Nanobody variants against an OmpA-like domain-containing protein

The target is an OmpA-like domain-containing protein from Sphaerotilaceae, or possibly one domain of it: MVIAGPEAPLPPAQRTAIGPEDTTEPLVSEVVVSFPFGSAMLTAASRASIDAAASGDGIRRIDIRGRTDNVGPPAANDLLARQRAAAVAQYLRARHPHLAGAEVKVDGRGVCCYATENDTPEGRARNRRVEIAFERVPTDL

The starting binder is a nanobody, numbered sequentially rather than by an antibody scheme: QLQLVESGGGLVQAGGSMRLSCAASRIIYFYDVGWHRQAPGKQRELVAKIEMRSLQYADSVKGRFTISRDNTKNTVYLQMNSLKVEDTAVYYCAAKRRFGTDPYWGQGTQVTVSS

Backbone model:
């Protein structure tokens, strides 16, 4: 059983520091790609979905989060989740070189962060996934 | 800067239900959002979190609590059913940008479950 608690302390006394972070709300597009059981191989359908989402201008940040269903040992699922996220990142670098300047965050965590229940084959298939967020600055600025 | 304001807390009898709301001062649908709680003398703990389409719940609340969000109202909710005395705590809304360094926290709202 995995409990992911935040490492946040008691409520911060202040949020007074203004960092270099952009305070303008980004435009975000999200895509979810599915994986067969035990696999980190991108399907043709998954590649098409990624290509459609990656084709826009102004993408500055890409957040890639790999996930599994609840089947198998936790350490193996953590590795598989990271492998799935890495496969997406590698595909983006090879297929979409215009994104080379973007900040890419790759993370993978199995057996914790499910999209739906694991008690049906359909639910488990939906949990075997990578979630990708593309953040961009509007081009009309 | 982002401000989060919780509401909906109060006194409720065990077995009852309560819905907490967290209103954000700007659009937060790009944020990872969640609820945490802190009982007297205890450390703050995660209750529920939404990361994109991923939902996560503390084991102690699974099946009883539901986190949701309404992007048109820029609001995050926590529906709490079958409340127990052990659920008594200050409940905090949190929001974090995926690429930001600091989470934003609300002031908290007190939930008291009486037997």
């Amino acid at each position: 059983m995995v409990i992911a608690g935040p490492e946040a302390p008691l409520p911060p006394a202040q949020r007074t520091a203004i960092g270099p972070e952009d305070t303008t709300e980004p435009l975000v597009s999200e895509v979810v790609v599915s994986f067969p059981f035990g696999s980190a191989m991108l399907t043709a359908a998954s590649r098409a979905s990624i290509d459609a989402a990656a084709s826009g201008d102004g993408i500055r940040r890409i957040d890639i989060r790999g996930r599994t269903d609840n089947v198998g040992p936790p350490a193996a699922n953590d590795l598989l989740a990271r492998q799935r996220a890495a496969a997406v990142a590698q595909y983006l670098r090879a297929r979409h070189p215009h994104l080379a300047g973007a900040e890419v965050k790759v993370d993978g965590r199995g057996v914790c962060c499910y999209a739906t229940e694991n008690d049906t084959p359909e639910g488990r298939a939906r949990n075997r996934r990578v979630e990708i967020a593309f953040e961009r600055v509007p081009t009309d600025l | 800067q982002l401000q989060l304001v919780e509401s909906g807390g109060g006194l409720v009898q065990a077995g009852g239900s309560m819905r907490l709301s967290c209103a954000a001062s700007r659009i937060i649908y790009f944020y990872d959002v969640g609820w945490h709680r802190q009982a007297p003398g205890k450390q703050r703990e995660l209750v529920a979190k939404i990361e994109m389409r991923s939902l996560q719940y503390a084991d102690s609340v699974k099946g009883r609590f539901t986190i949701s969000r309404d992007n048109t109202k820029n609001t995050v909710y926590l529906q709490m059913n079958s409340l127990k005395v052990e659920d008594t705590a200050v409940y905090y809304c949190a929001a974090k940008r995926r690429f930001g360094t600091d989470p934003y926290w609300g002031q908290g709202t007190q939930v008291t479950v009486s037997s």

All structures and effects on binding are a prediction model's presumably sensible guesses, and none has been measured.

Problem 1. How does Glu51Gln + Arg97Asp + Tyr104Glu, with one mutation in CDR2 and two in CDR3, compare with the starting nanobody?

Solution. It is predicted to be very harmful, and the start remains the running best. Binder Glu51 originally forms salt bridges with target Arg65 and Arg67, Arg97 grazes an acidic stretch including target Asp22 and Glu25, and Tyr104 has no lasting contact. The variant cannot be placed reliably. Neutralizing Glu51 and bringing an acid near other acids are both plausible causes.

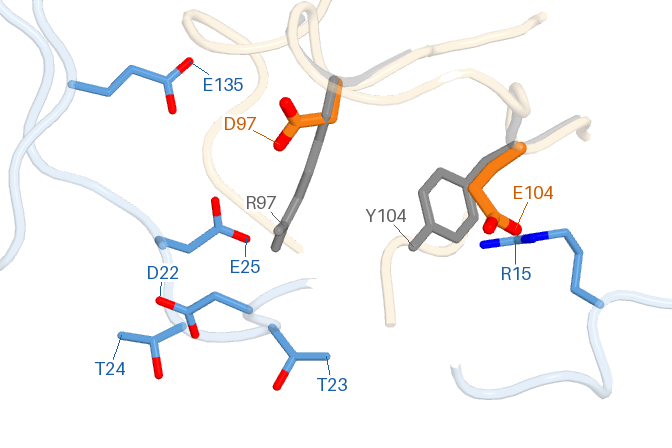
Arg97Asp + Tyr104Glu is laid onto the earlier pose, with old side chains gray, new ones orange and target residues, including Asp22 and Glu25, blue. The close-ups each come from a single predicted structure, whose polar contacts are dashed; the text follows the consensus of the predictions, so the two can differ.

Problem 2. What happens with Phe30Ser + Arg97Tyr + Thr101Arg, which changes CDR1 and CDR3?

Solution. This variant is expected to enhance affinity and becomes the running best. Binder Phe30 rests against target Glu25, Pro26 and Val28, whereas the small serine only skims the surface. Tyr97, however, hydrogen-bonds to target Arg61 and Glu135 and packs against the latter. Position 101 makes no steady contact either way. As the pose shifts, binder Met52 reaches target Arg65 and binder Arg98 loses its salt bridge to target Asp63. The tyrosine's bonds may contribute, but no single mutation can be credited.

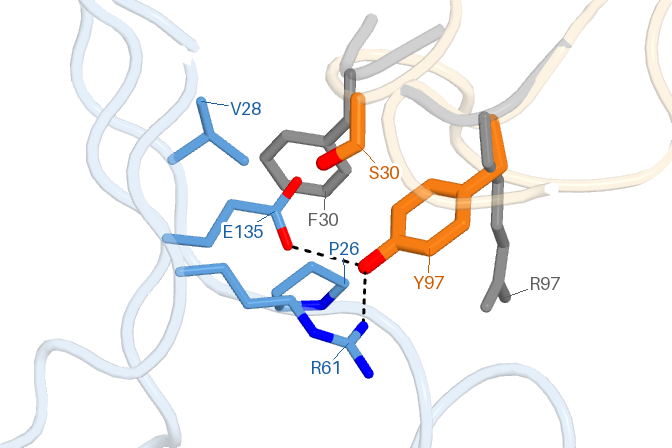
Arg97Tyr + Phe30Ser appears with target Pro26, Val28, Arg61 and Glu135, the old binder laid onto the new pose.

Problem 3. With those three mutations carried forward, what does Phe99Gln in CDR3 do?

Solution. A large drop in affinity is predicted. The binder's Phe99 ring lies against target Arg61, Ile62, Asp63, Lys105 and Glu135, and with glutamine no convincing complex emerges. Most of these neighbours are charged, but their carbon segments can cradle a ring, which a flexible, polar amide probably replaces poorly.

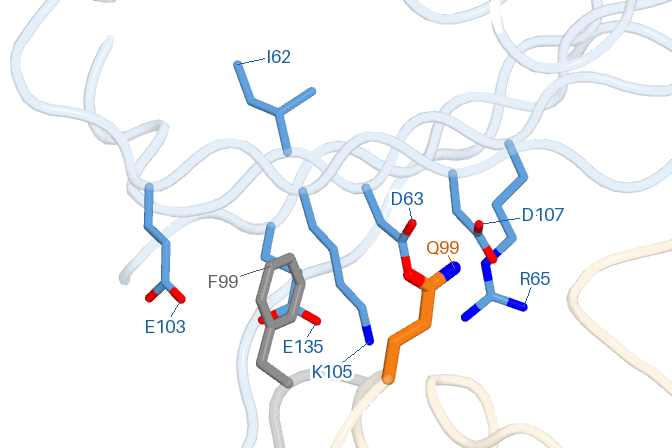
Phe99Gln is overlaid on the earlier pose beside target Ile62, Asp63, Lys105 and Glu135.

Problem 4. How does Asp32Ser + Phe99Lys, in CDR1 and CDR3, fare?

Solution. The pair is predicted to be very harmful. Serine cannot keep binder Asp32's salt bridge to target Arg65, and lysine takes away the ring at 99. The resulting pose is too uncertain to read. Since replacing Phe99 alone is so costly in variant 3, losing the ring may be explanation enough.

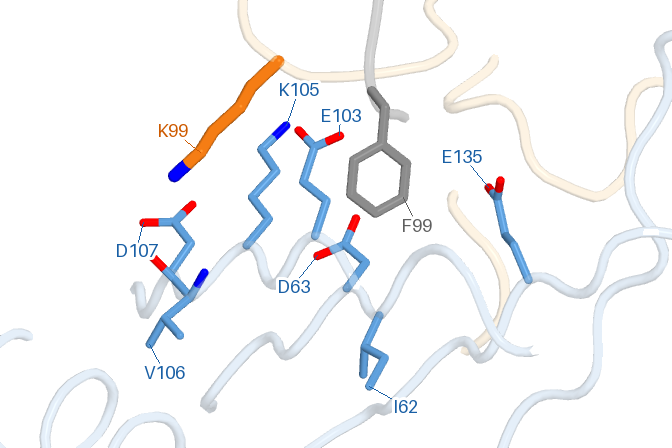
Phe99Lys is superimposed on the earlier pose near target Ile62, Asp63 and Glu103.

Problem 5. What is the effect of Ser30Glu + Tyr31His + Leu55Arg, spanning CDR1 and CDR2?

Solution. It is expected to reduce affinity. The binder's new Glu30 meets target Pro12 and Val28, but His31 gives up the tyrosine's faint contact with target Glu25. Arg55 loses the backbone hydrogen bond between binder Leu55 and target Tyr114. In the shifted pose, binder Met52 also leaves target Asp63 and Ala133, and binder Ser54 lets go of target Arg67. This loosening of CDR2 may account for the result.

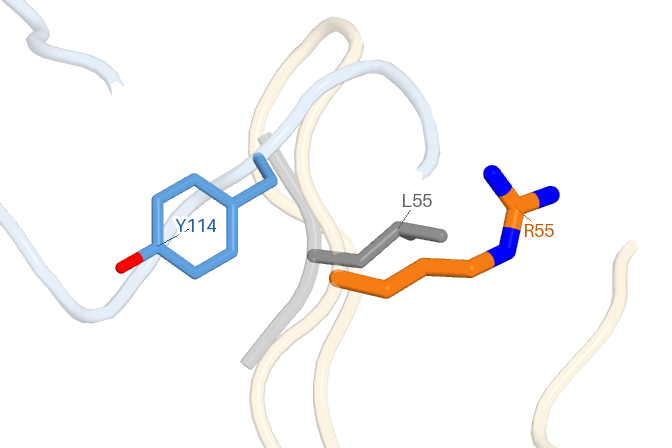
Leu55Arg is shown beside target Tyr114.

Problem 6. What follows from Leu55Ile + Arg98Leu, in CDR2 and CDR3?

Solution. The pair is predicted to be harmless but no real gain, so the running best stays. Binder Ile55 keeps the backbone bond to target Tyr114 and adds packing against target Ile3. Leu98 makes only glancing contacts, giving up the arginine's salt bridge to target Glu30 but also its closeness to the like-charged target Arg65. Gains and losses may roughly cancel.

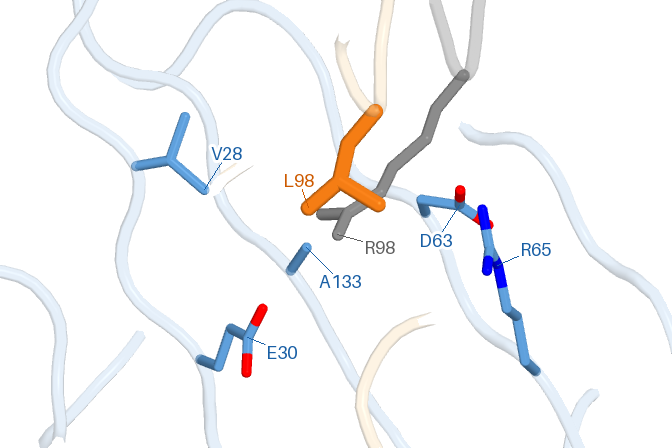
Arg98Leu is shown with target Val28, Glu30, Asp63, Arg65 and Ala133.

Problem 7. How does Tyr29Leu + Met52Leu, in CDR1 and CDR2, compare with the running best?

Solution. Lower affinity is expected. Binder Tyr29 only brushes the target, and Leu29 has no consistent partner. Met52 spreads across target strand residues Glu30, Asp63, Arg65, Glu131 and Ala133, and the shorter, branched leucine misses Asp63. The shifted pose adds CDR1 contacts with target Glu25 and Glu135 but breaks the salt bridge from binder Arg98 to target Glu30. Either mutation could be responsible.

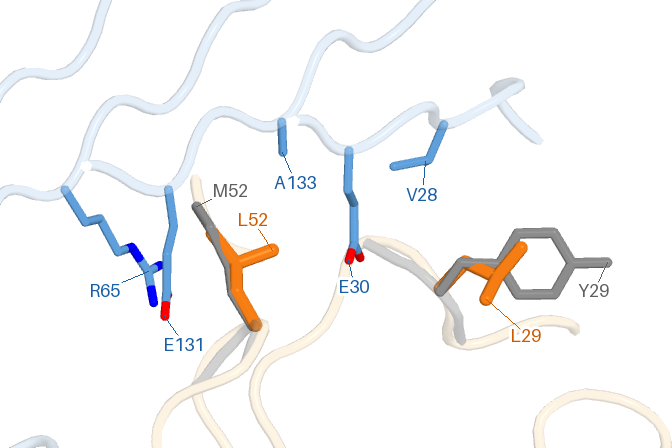
Met52Leu + Tyr29Leu appears with target Glu30, Arg65, Glu131 and Ala133, the old binder laid onto the new pose.

Problem 8. What does Ser54Tyr do on its own in CDR2?

Solution. It is expected to reduce affinity sharply. Binder Ser54 hydrogen-bonds to target Arg67, Arg129 and Glu131 and to the backbone of Cys113. Tyrosine trades this network for packing against target Val32, Ala115 and Glu131, while binder Met52 loses much of its own packing. Both side chains carry a hydroxyl, so size is the likely issue: the ring holds it too far out for the same partners.

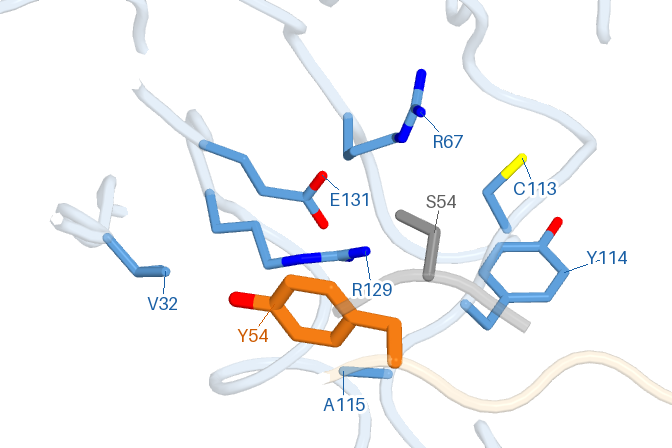
Ser54Tyr is shown among target Arg67, Cys113, Arg129 and Glu131.

Problem 9. What about the single CDR1 mutation Tyr31Leu?

Solution. It is predicted to be very harmful. Binder Tyr31 hardly reaches target Glu25, and leucine makes no steady contact, so the local contacts do not explain so large an effect. The pose does move, parting binder Tyr97 from target Glu135. Tyr31 may therefore act indirectly by supporting the binding loops.

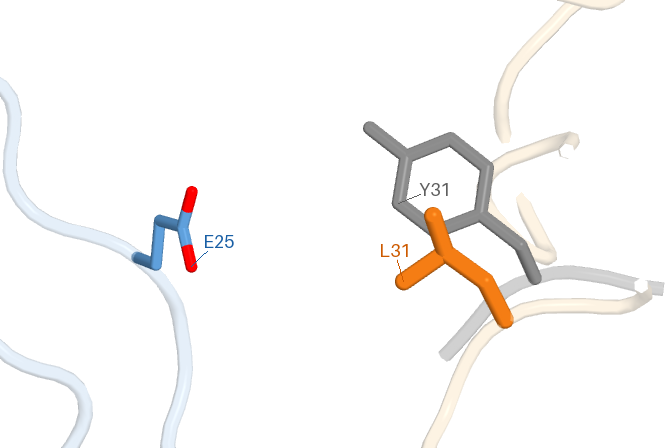
Tyr31Leu is shown near target Glu25.

Problem 10. How does the nanobody respond to Met52Asn + Arg53Lys + Ser54Trp, three consecutive CDR2 mutations?

Solution. Affinity is expected to fall steeply. In the running best, binder Arg53 pairs with target Glu30, packs against Val32 and bonds through its backbone to Glu131, flanked by the well-connected Met52 and Ser54. The variant finds no dependable placement. Lysine keeps the charge, but asparagine shortens the packing side chain, and tryptophan is probably too bulky at 54, as tyrosine seems to be.

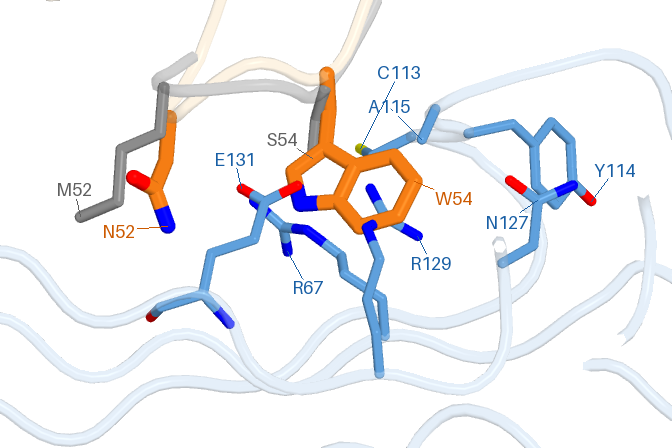
Ser54Trp + Met52Asn is laid onto the earlier pose with target Arg67, Cys113, Arg129 and Glu131.

Problem 11. What comes of Arg53Met + Gln56Tyr + Tyr97Leu, across CDR2 and CDR3?

Solution. This combination is predicted to be very harmful. Binder Met53 lies against target Val32 and Ala115 but cannot form a salt bridge. Tyr56 loses the glutamine's light contacts, and Leu97 lacks the hydroxyl for bonding to target Arg61 and Glu135. Binder Ser54 also loses its bond to target Cys113. Together these polar losses probably outweigh a new hydrogen bond from binder Tyr31 to target Glu25.

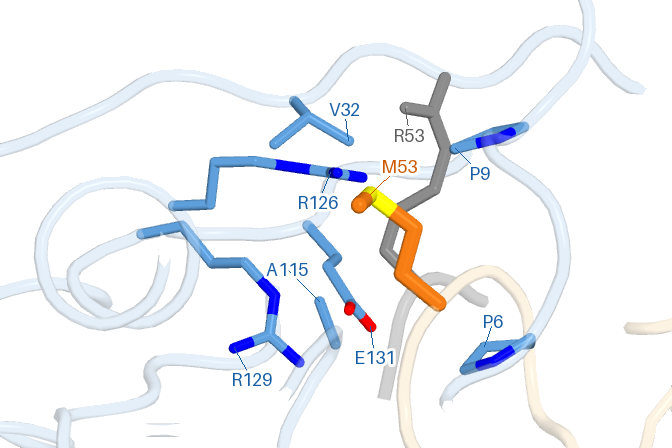
Arg53Met is shown with target Val32, Ala115, Arg126 and Arg129.

Problem 12. What does Met52Leu in CDR2 do without an accompanying mutation?

Solution. It is predicted to be harmful. Leucine keeps contact with target Glu30 and Glu131 but no longer packs against Asp63, Arg65 or Ala133. Methionine's longer, flexible chain seems to follow this strand surface better, which could also explain variant 7. Similar hydrophobicity does not guarantee a similar fit.

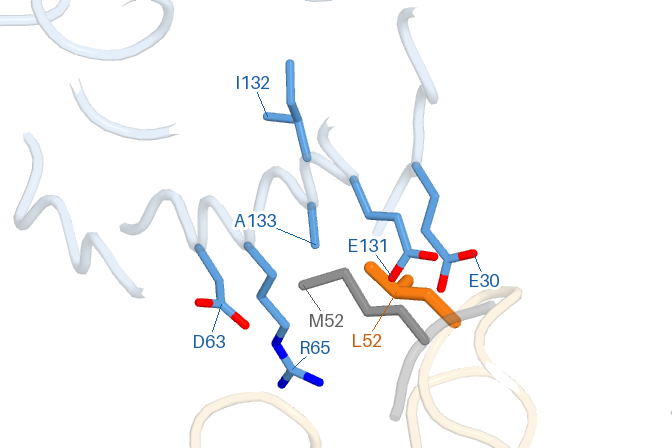
Met52Leu is shown with target Glu30, Asp63, Arg65, Glu131 and Ala133.

Problem 13. Arg53Glu + Tyr97Arg reverses a charge in CDR2 and restores a starting residue in CDR3. What is the outcome?

Solution. The pair is predicted to be helpful and becomes the running best. Binder Glu53 forms salt bridges with target Arg126, in a helix, and Arg129, on a strand. It keeps the packing against target Val32 and the backbone bond to Glu131, despite that residue's like charge. Binder Arg97 trades the tyrosine's hydrogen bonds for a salt bridge to target Glu25. The shift costs the bridges from binder Asp32 to target Arg65 and from binder Glu51 to target Arg67. The new charge pairs plausibly outweigh these losses, though neither mutation is tested alone.

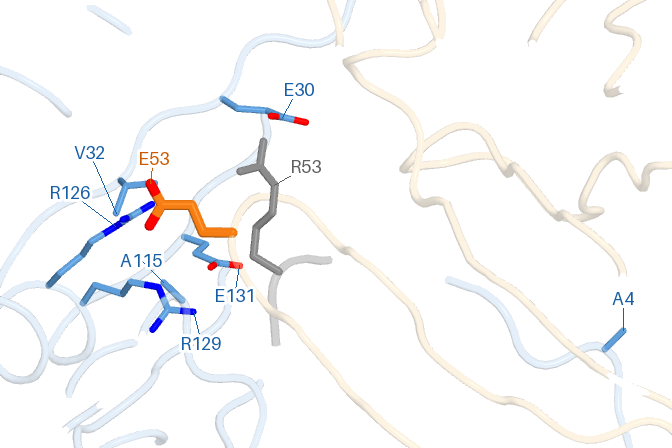
Arg53Glu is shown with target Val32, Arg126, Arg129 and Glu131.

Problem 14. On this new background, how does Leu55Thr + Gln56Asp in CDR2 fare?

Solution. It is expected to reduce affinity greatly. Binder Thr55 keeps the leucine's backbone bonds to target Cys113 and Tyr114 and adds a hydrogen bond to the latter's backbone. Asp56 turns a faint contact with target Arg109 into a salt bridge. Binder Phe99 does slip off target Ile62, but the contacts otherwise look favourable and do not explain the size of the loss.

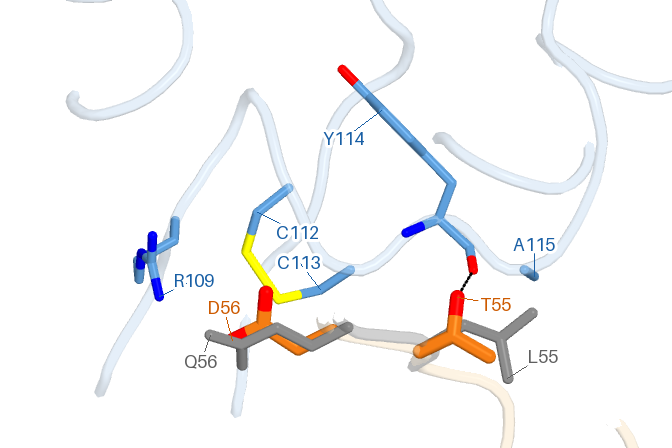
Leu55Thr + Gln56Asp is shown beside target Arg109, Cys113 and Tyr114.

Problem 15. What happens when Leu55Trp + Arg98Trp + Phe99Trp puts tryptophans into CDR2 and CDR3?

Solution. The change is predicted to be very harmful. Beforehand, binder Leu55 bonds to the target backbone, Arg98 pairs with target Glu30, and Phe99 nestles among target Val28, Arg61 to Asp63, and Ala133 to Glu135. Afterwards there is no trustworthy pose. The larger rings may crowd these sites, but their effects cannot be separated.

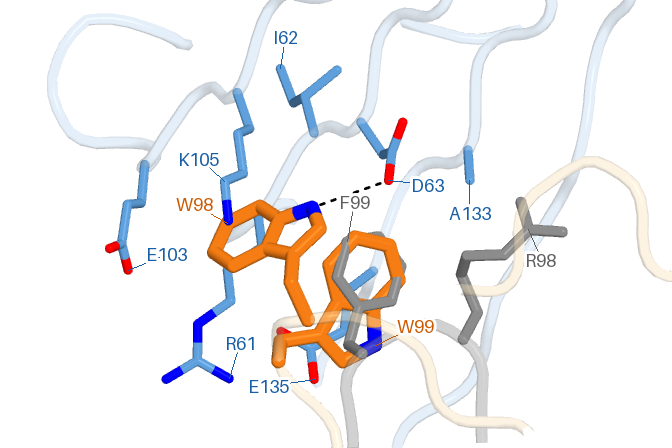
Phe99Trp + Arg98Trp is shown with target Arg61, Ile62, Asp63, Ala133 and Glu135.

Problem 16. What is the effect of Tyr29Asn alone in CDR1?

Solution. It is expected to enhance affinity and is carried into the running best. Neither tyrosine nor asparagine holds a steady contact with the target here. The pose adjusts and binder Glu53 stops packing against target Ala115, so the contacts offer no reason for the gain. An effect on the shape of CDR1 is one possibility.

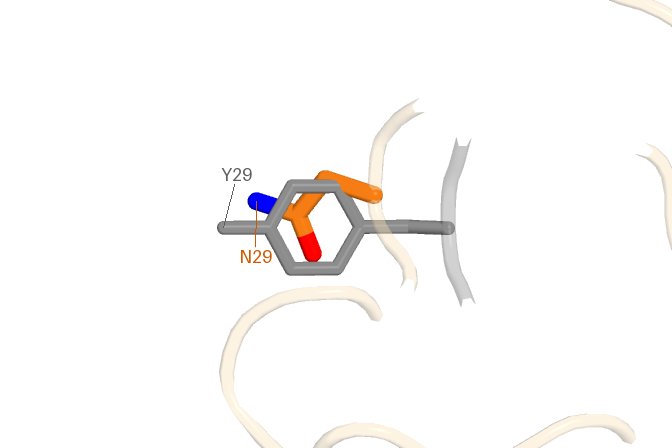
Tyr29Asn is shown with no target residue close enough to draw.

Problem 17. How does Arg97Asp + Phe99Lys, both in CDR3, compare?

Solution. A severe loss of affinity is predicted. Binder Arg97 rests against target Glu25, which an aspartate would probably repel. Phe99 has broad packing and a backbone hydrogen bond to target Arg61, and lysine offers no flat ring to take its place. The complex cannot be modelled with confidence, as in the earlier variants containing either mutation.

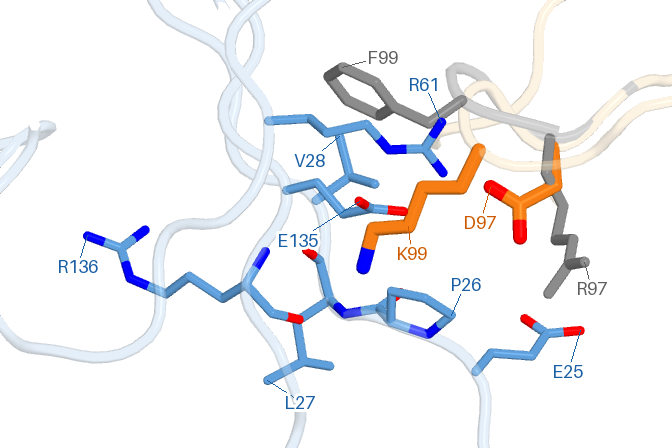
Phe99Lys + Arg97Asp is laid onto the earlier pose near target Glu25, Val28, Arg61 and Glu135.

Problem 18. What results from Glu51Gln + Phe99Tyr, in CDR2 and CDR3?

Solution. The pair is predicted to be very harmful, and the running best stands. The nanobody adopts a different pose altogether. Binder Gln51 loses the glutamate's salt bridge to target Arg65 and meets target Thr139 and Asp140 instead. Tyr99 leaves the phenylalanine's site for a patch including target Leu27, Asp57 and Arg136 to Pro138. The lost charge, the added hydroxyl or both may disfavour the original arrangement.

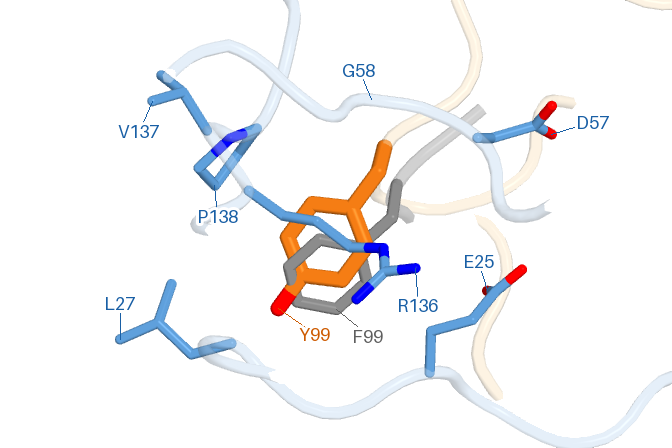
Phe99Tyr appears with target Leu27, Asp57, Arg136 and Pro138, the old binder laid onto the new pose.

The best design overall is variant 16: QLQLVESGGGLVQAGGSMRLSCAASRIINSYDVGWHRQAPGKQRELVAKIEMESLQYADSVKGRFTISRDNTKNTVYLQMNSLKVEDTAVYYCAAKRRFGRDPYWGQGTQVTVSS

It differs from the start by Tyr29Asn + Phe30Ser + Arg53Glu + Thr101Arg, position 97 having returned to arginine. It is predicted to bind far better than the start, with a confidently modelled interface.

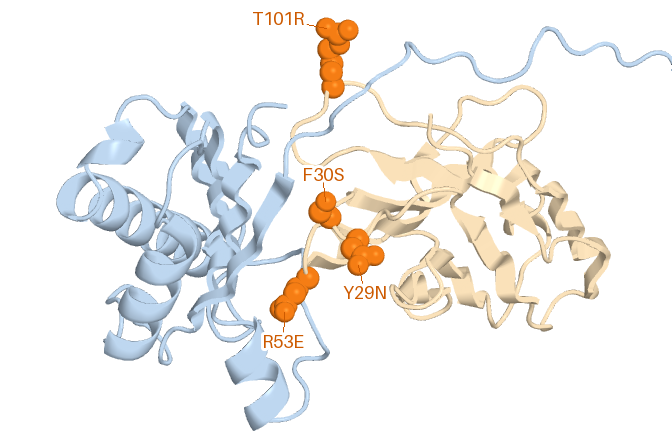
The whole final complex shows the target in pale blue and the binder in pale orange, with side chains that differ from the start as orange spheres.

The predictions favour a binder that holds this target's strands and the loop around its Cys113 through CDR2 and CDR3. In CDR2, they favour an acidic Glu51 facing target Arg65, a flexible Met52 lying across target Glu30, Glu131 and Ile132, and an acidic Glu53 facing target Arg126 and Arg129, although the evidence for both acids comes from combined mutations. Binder position 54 suits a small hydrogen-bonding serine. At 55, leucine or isoleucine preserves backbone bonding to target Tyr114.

In CDR3, the predictions favour phenylalanine at 99, since every variant replacing it fares much worse. Position 97 can use arginine against target Glu25 or tyrosine against target Arg61 and Glu135, while Arg98 appears more negotiable. In CDR1, they favour keeping Tyr31, alongside Asn29 and a small Ser30. They argue against bulk at 54, leucine at 31 or 52, and polar or charged replacements at 99, and more tentatively against an acid at 97, a neutralized Glu51, or Thr55 together with Asp56.